The target is human Mucin-6 (MUC6).

Target sequence: GHCSLEGGSFVTTFDARPYRFHGTCTYILLQSPQLPEDGALMAVYDKSGVSHSETSLVAVVYLSRQDKIVISQDEVVTNNGEAKWLPYKTRNITVFRQTSTHLQMATSFGLELVVQLRPIFQAYVTVGPQFRGQTRGLCGNFNGDTTDDFTTSMGIAEGTASLFVDSWRAGNCPAALERETDPCS

Starting minibinder sequence: SMKRIRVYIEVEGDPEKIEEAALKIEEIAKELGVEVFVFVREEDGKTVVVILVEGDEEKVKEFVERVREILKELGAKVEVEEEEL

Modelled complex:
Amino acid sequence: GHCSLEGGSFVTTFDARPYRFHGTCTYILLQSPQLPEDGALMAVYDKSGVSHSETSLVAVVYLSRQDKIVISQDEVVTNNGEAKWLPYKTRNITVFRQTSTHLQMATSFGLELVVQLRPIFQAYVTVGPQFRGQTRGLCGNFNGDTTDDFTTSMGIAEGTASLFVDSWRAGNCPAALERETDPCS
Amino acid sequence: SMKRIRVYIEVEGDPEKIEEAALKIEEIAKELGVEVFVFVREEDGKTVVVILVEGDEEKVKEFVERVREILKELGAKVEVEEEEL
């Protein structure tokens, strides 16, 4: 299964459902019982610097009981707040420079993350077949059906990306009101 | 103390009420200078709210005490685990 996070806050789910949102929080991309140690993949979004209310990906975070690996647009990789030289290896995770513009996080549990650092910070999430039907978050549920990919954290299928995305917030962020009241300039 | 710790607070209760309290919880984290994530997870078919906090040991412990009071007022069941970093 493939999930992509591309410029302008565009997302394509594991079931190939595309959507776009505007948000400035940390969000849950992927939760699954297949991730060890209560693991989750998260994405951090911020304003893109355009006066219109556009947002873009600024970091990807892999969080578990033992690790908090952050890959950010400043090209620094940290674990638990400490900067790490690449290649960086834990018991189950290896982070390495794939090319001059791409980093890769490979795992023993069927999760692979490729982060494009330049020209635009983007991320590509790949999961093995054991994850089928066993995912939650912004990357959808990986069940082969796009109609319920907008399932909220409370298990409600929504028709709009905005409500779905807001339910998967994991970080301190302004209320959605600021986005609704901030006119285009 | 200069020691950094990470604490997981797993909360069972009405997830909507706990999520409404998230703004106050995140404000407490900002006041104390600790990093926090508040998010929902599914465990054994049940919806659980996770509050993960990380930072200076003394500040994190103060955070946990204040957050336990908020959650107690909501009638939530709370499990707390500390992880060594």

All structures and binding outcomes described here are computed, not measured.

## Trial 1: Positions 39 and 52

Phe39→Trp/Leu52→Val gives a poorer predicted binder than the starting design. Binder residue 39, on strand 2, keeps target Ile28 and Leu63 but trades Ala170 for Gln31, while Val52 on strand 3 still meets target Leu63. The binder shifts, and its Tyr8 loses contact with target Ser64 and Arg65. Resizing both side chains may disturb how the sheet sits.

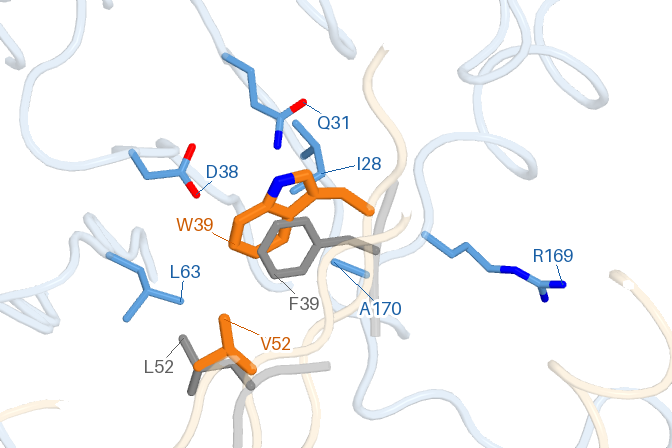
Phe39→Trp/Leu52→Val, with old side chains gray, new ones orange, and target residues including Ile28, Gln31 and Leu63 blue. Throughout, dashed lines are the polar contacts of just the one model drawn; some don't hold up in repeat predictions, and the text doesn't count them.

## Trial 2: Positions 6 and 54

The predicted effect of Arg6→Tyr/Glu54→Thr is strongly negative. In the starting binder, Arg6 hydrogen-bonds to target Asn80, and Glu54 forms a salt bridge with target Lys68. Removing these polar links may explain the loss, but the variant cannot be placed reliably enough to interpret its contacts.

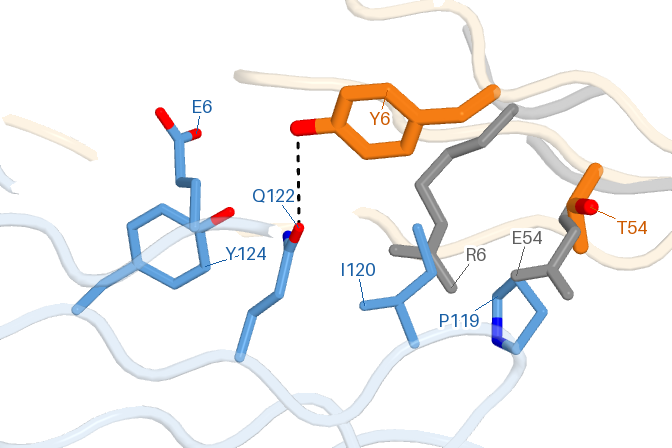
Arg6→Tyr/Glu54→Thr, with the old binder overlaid on the new pose and target Pro119, Ile120 and Tyr124 drawn.

## Trial 3: Position 83

Glu83→Asn makes a poorer predicted binder. On binder strand 4, the glutamate lies against target Arg65 and pairs with its positive charge. The shorter, neutral asparagine hardly reaches it, suggesting that length or charge helps here.

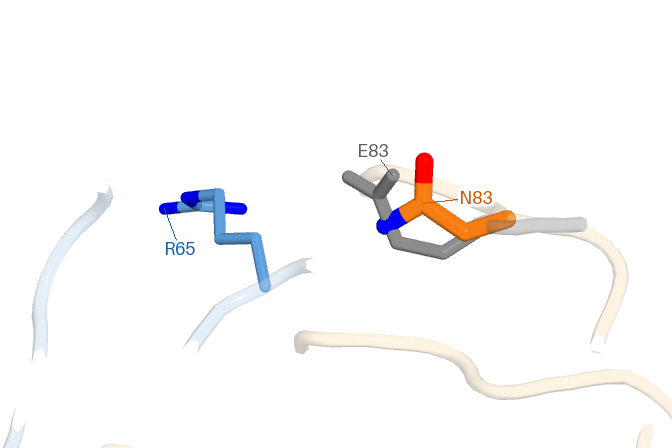
Glu83→Asn beside target Arg65.

## Trial 4: Position 37

Phe37→Tyr has a slightly positive predicted effect and is carried forward. The ring, on binder strand 2, still rests on target Thr26 and Met42 and now also reaches Ala170. The added hydroxyl may improve the fit a little.

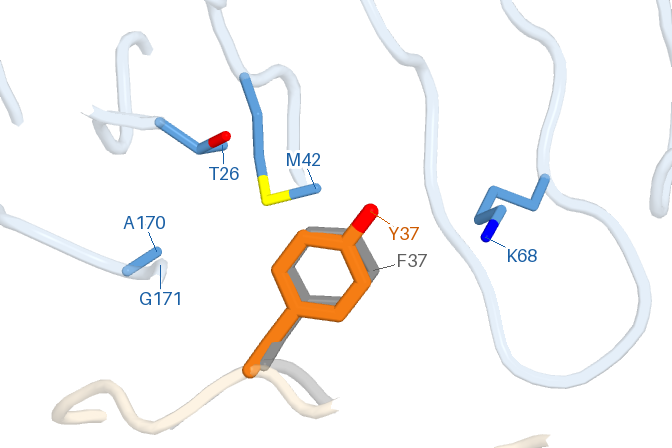
Phe37→Tyr among target Thr26, Met42 and Ala170.

## Trial 5: Positions 23 and 37

Leu23→Tyr/Tyr37→Phe yields a far poorer predicted binder than the best design so far. On binder helix 1, Leu23 has no lasting target contact, and tyrosine only grazes target Arg169, Ala176 and Arg179. Binder residue 37 trades target Met42 for Lys68. Since reversing trial 4 should cost little, Tyr23 is the likelier cause, although its contacts do not show why.

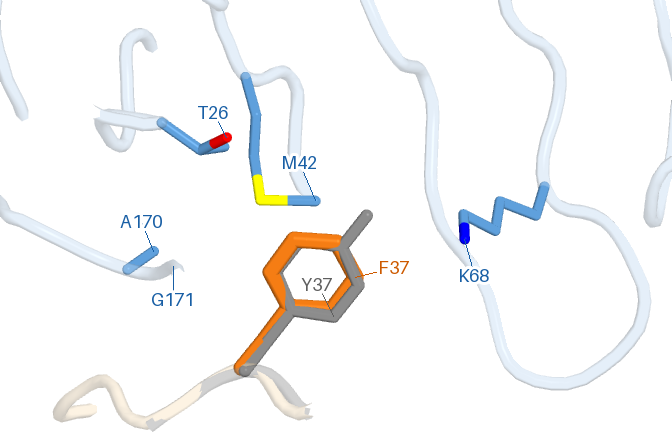
Tyr37→Phe with target Thr26, Met42 and Lys68.

## Trial 6: Positions 37 and 39

For Tyr37→Phe/Phe39→Tyr, the predicted effect is negative. Binder residue 37 loses target Ala170, while residue 39 adds target Met42 to Ile28 and Ala170. Binder Arg41 also leaves target Asp38. Undoing trial 4 may account for part of the decline, so Tyr39 cannot take all the blame.

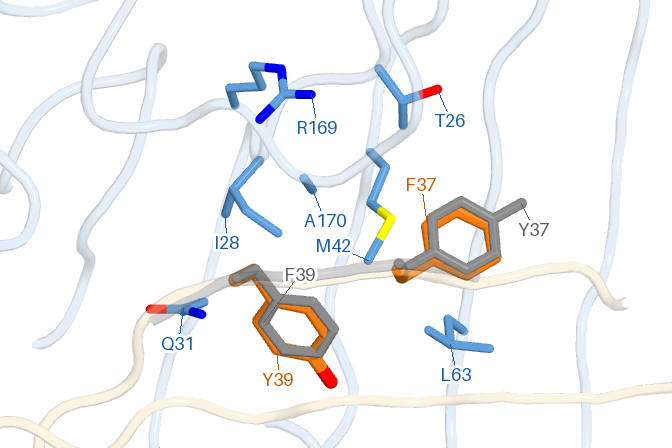
Tyr37→Phe/Phe39→Tyr near target Ile28, Met42 and Ala170.

## Trial 7: Positions 23 and 26

Leu23→Asp/Glu26→Tyr produces a better predicted binder, and both replacements on helix 1 are kept. Asp23, like leucine, has no consistent target partner. Where Glu26 only brushes target Gly171, Tyr26 hydrogen-bonds to its backbone and lies against both it and Asn172. Binder Tyr37 also gains a hydrogen bond to target Lys68. Glycine leaves its backbone accessible to a ring, making Tyr26 a plausible contributor, though neither replacement is tested alone.

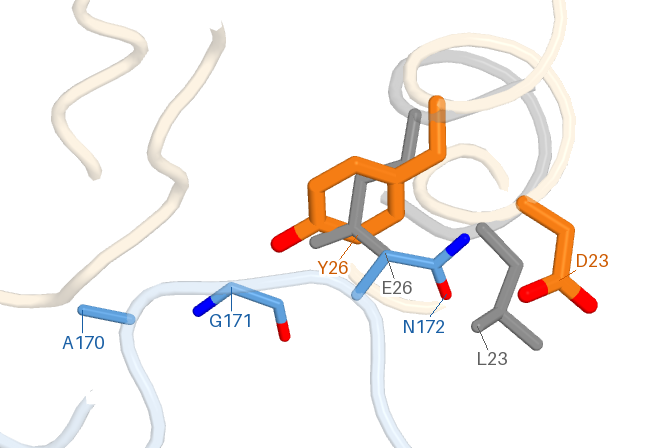
Leu23→Asp/Glu26→Tyr with target Ala170, Gly171 and Asn172.

## Trial 8: Position 40

Val40→Ile leaves predicted binding about the same and is not kept. This binder position retains its backbone hydrogen bond to target Gln31 and its contact with Ser153. The larger side chain adds target Met154, but binder Tyr37 loses its contact with target Thr26 and its bond to Lys68, perhaps cancelling the gain.

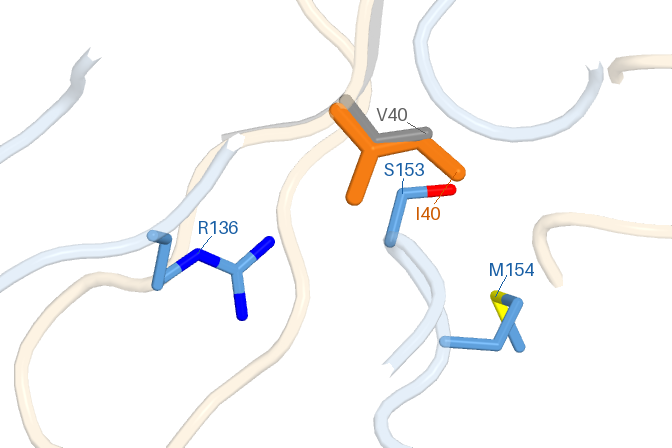
Val40→Ile near target Ser153 and Met154.

## Trial 9: Positions 37 and 52

With Tyr37→Phe/Leu52→Trp, the predicted effect is positive, and this becomes the best design so far. Binder Leu52 touches only target Leu63, whereas tryptophan spans Leu63 and Lys68. Binder residue 37 trades target Thr26 for Leu63 and loses its hydrogen bond to Lys68; binder Glu54 loses its salt bridge too. Broader aromatic cover of the leucine and the lysine's hydrocarbon stem may outweigh those polar losses.

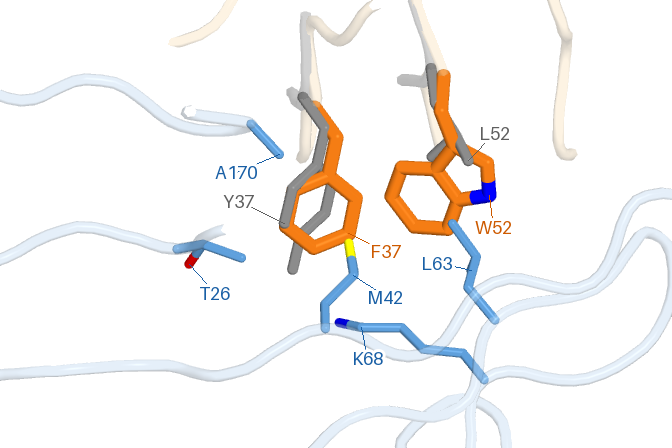
Tyr37→Phe/Leu52→Trp with target Met42, Leu63 and Lys68.

## Trial 10: Positions 8 and 19

Tyr8→Trp/Glu19→Phe makes little predicted difference and is set aside. On binder strand 1, residue 8 gives up a hydrogen bond to the backbone of target Ser64 and spreads from Arg65 onto Leu63 and Ser64. On helix 1, residue 19 exchanges a salt bridge with target Arg169 for contact with Met154. The added packing seems to balance the lost polar bonds.

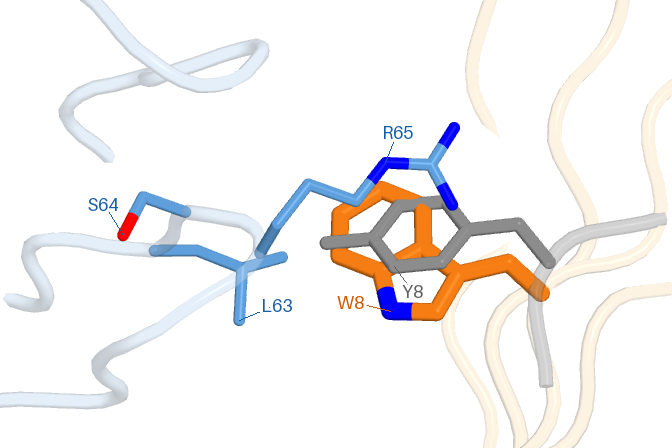
Tyr8→Trp beside target Leu63, Ser64 and Arg65.

## Trial 11: Positions 23, 26 and 52

Asp23→Leu/Tyr26→Glu/Trp52→Phe gives a much poorer predicted binder. Binder residue 26 keeps target Asn172 but loses Gly171, and Phe52 meets target Leu63, Ser64 and Arg65 but not Lys68. Binder Glu10 and Glu19 also lose salt bridges. The result fits undoing trial 7 while shrinking the ring at 52, but the costs cannot be separated.

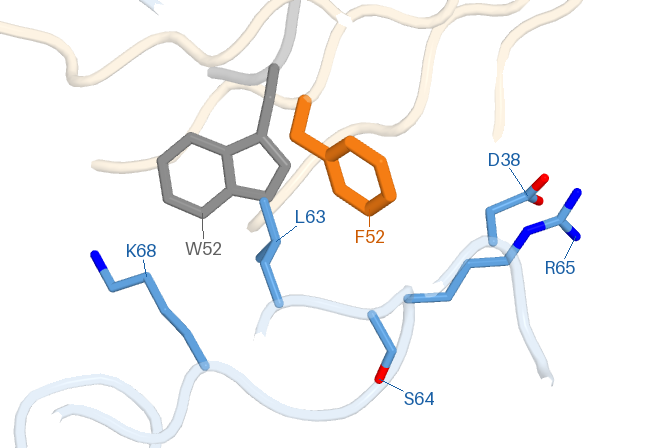
Trp52→Phe among target Leu63, Ser64, Arg65 and Lys68.

## Trial 12: Positions 26 and 42

The predicted effect of Tyr26→Lys/Glu42→Ile is roughly neutral, and neither is retained. Binder Lys26 preserves the hydrogen bond to target Gly171 and bonds to Asn172 through its own backbone, though it approaches the similarly charged Arg169. Binder Ile42 rests against target Arg136 as glutamate does. A ring at 26 therefore appears dispensable in this combination.

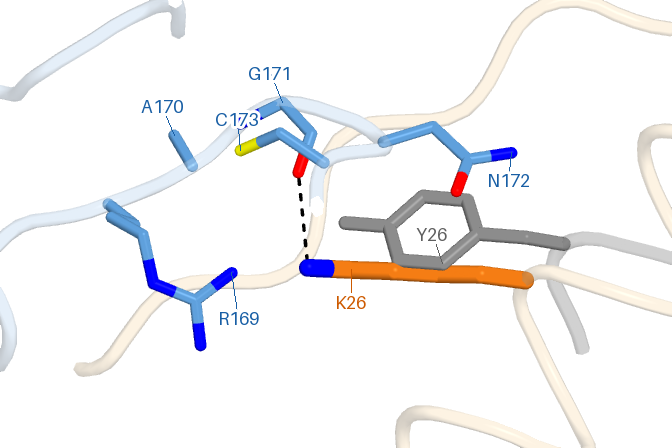
Tyr26→Lys near target Arg169, Gly171 and Asn172.

## Trial 13: Positions 8 and 39

Tyr8→Trp/Phe39→Tyr is predicted to bind about as well as the best design so far, which stays in place. Binder Trp8 again swaps a hydrogen bond for wider packing, while Tyr39 adds target Met42 to Ile28, Leu63 and Ala170. Binder Tyr26 loses its bond to target Gly171. The hydroxyl at 39 seems tolerated here, without evident benefit.

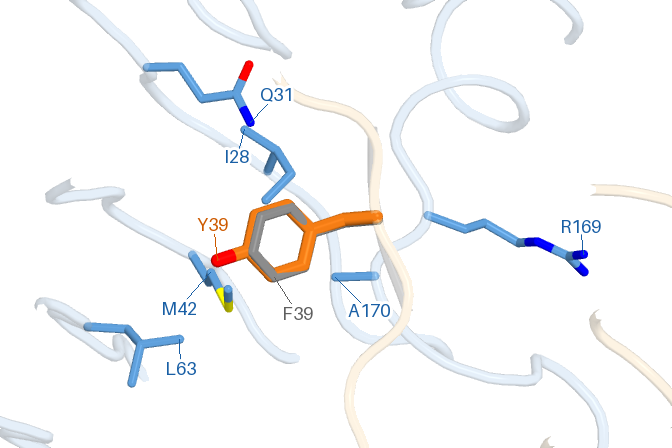
Phe39→Tyr with target Ile28, Met42, Leu63 and Ala170.

## Trial 14: Position 8

Alone, Tyr8→Trp brings no clear predicted change and is not adopted. The larger binder ring covers target Leu63, Ser64 and Arg65, apparently just compensating for losses that include tyrosine's hydrogen bond to Ser64 and binder Arg6's bond to target Arg65.

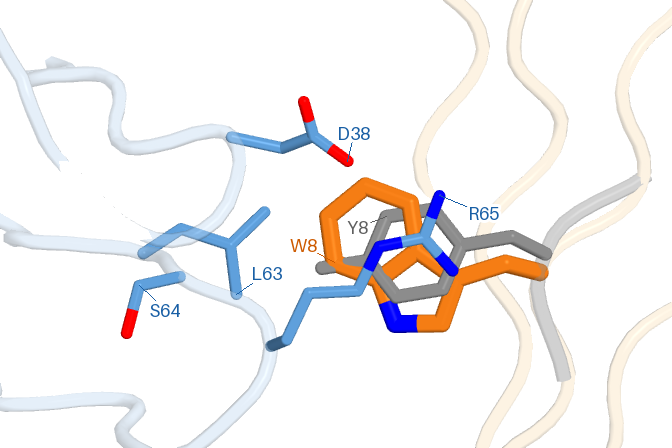
Tyr8→Trp with target Asp38, Leu63, Ser64 and Arg65.

## Trial 15: Positions 8 and 47

Tyr8→Trp/Thr47→Leu makes a slightly better predicted binder, and both are carried forward. Trp8 packs as in trial 14, while residue 47 on binder strand 3 touches target Met154 before and after. Because Trp8 alone is neutral, the small gain probably comes from Leu47 or the combination. Nonpolar leucine may suit methionine better than threonine does.

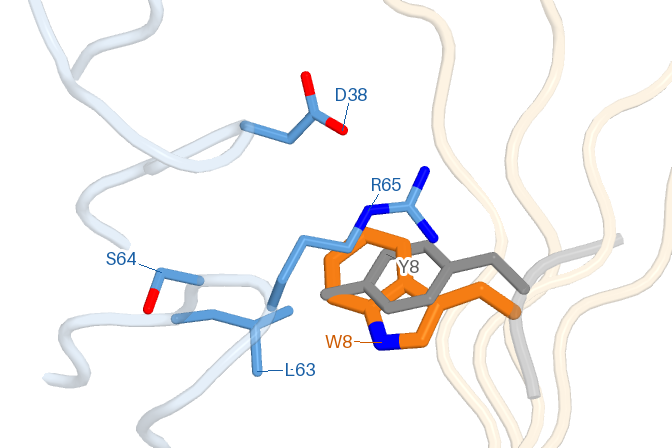
Tyr8→Trp next to target Leu63, Ser64 and Arg65.

## Trial 16: Positions 6 and 41

Arg6→Asn/Arg41→Trp has a negative predicted effect. The shorter binder Asn6 loses the hydrogen bond to target Asn80. Binder Trp41 keeps target Asp38, adds Gln31 and removes a positive charge near Arg65. However, binder Tyr26 loses its bond to target Gly171, and binder Phe39 leaves target Leu63. Either replacement could be responsible.

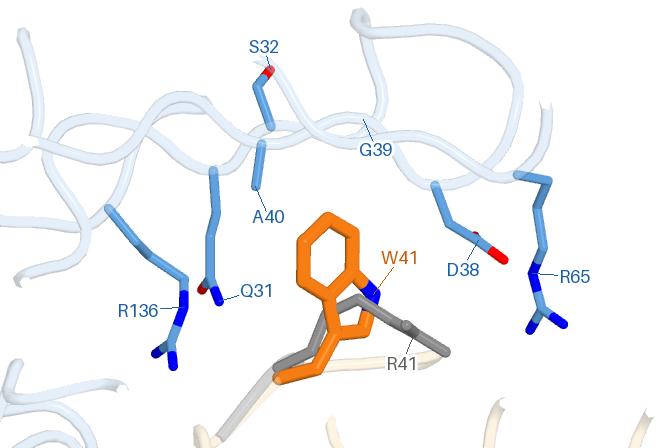
Arg41→Trp among target Gln31, Asp38 and Arg65.

## Trial 17: Position 83

After Glu83→Trp, predicted binding is essentially unchanged, so glutamate stays. By now binder Glu83 only skims target Arg65. Tryptophan lies against that arginine, and binder Arg6 gains bonds to the target backbone, but binder Tyr26 loses its bond to target Gly171. These changes may offset one another.

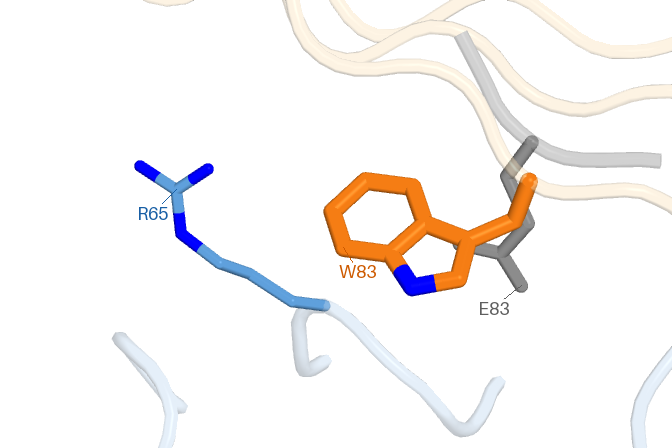
Glu83→Trp beside target Arg65.

## What the predictions favor

The best design overall comes from trial 15. It carries Tyr8→Trp/Leu23→Asp/Glu26→Tyr/Thr47→Leu/Leu52→Trp and is a far better predicted binder than the start, with a confidently modelled interface.

Final sequence: SMKRIRVWIEVEGDPEKIEEAADKIYEIAKELGVEVFVFVREEDGKLVVVIWVEGDEEKVKEFVERVREILKELGAKVEVEEEEL

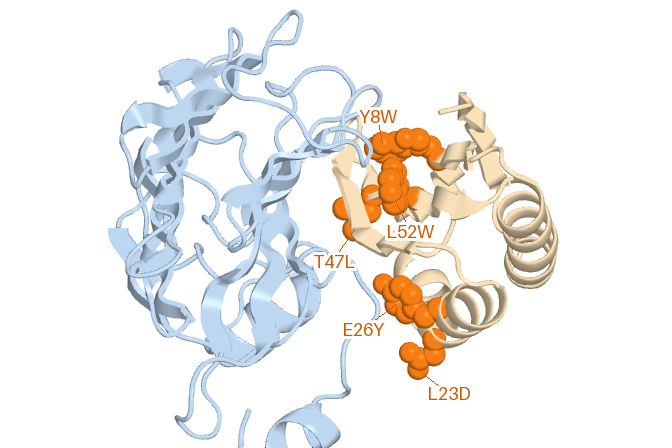
The final complex, with the target pale blue, the binder pale orange and side chains that differ from the start as orange spheres.

The predictions favor an aromatic center: binder Phe37, Phe39 and Trp52 together cover target Thr26, Ile28, Met42, Leu63, Lys68 and Ala170. Alongside them, the backbones of binder Val38 and Val40 hydrogen-bond to target Ala170 and Gln31, respectively.

Around this center, they favor a side chain at binder position 26 that can donate a hydrogen bond to target Gly171, as tyrosine does when introduced with Asp23. Nonpolar Leu47 against target Met154, combined with binder Trp8, adds a little. Polar links worth retaining join binder Arg6 to target Asn80, binder Glu35 to target Lys68, and binder Glu10 and Glu81 to target Arg65, although these glutamates are never varied.

In the binder, the predictions disfavor Asn83 and combinations that remove Arg6, shrink residue 52 or introduce Tyr23. Extra bulk alone at positions 8, 40 or 83 adds contact without improving predicted binding.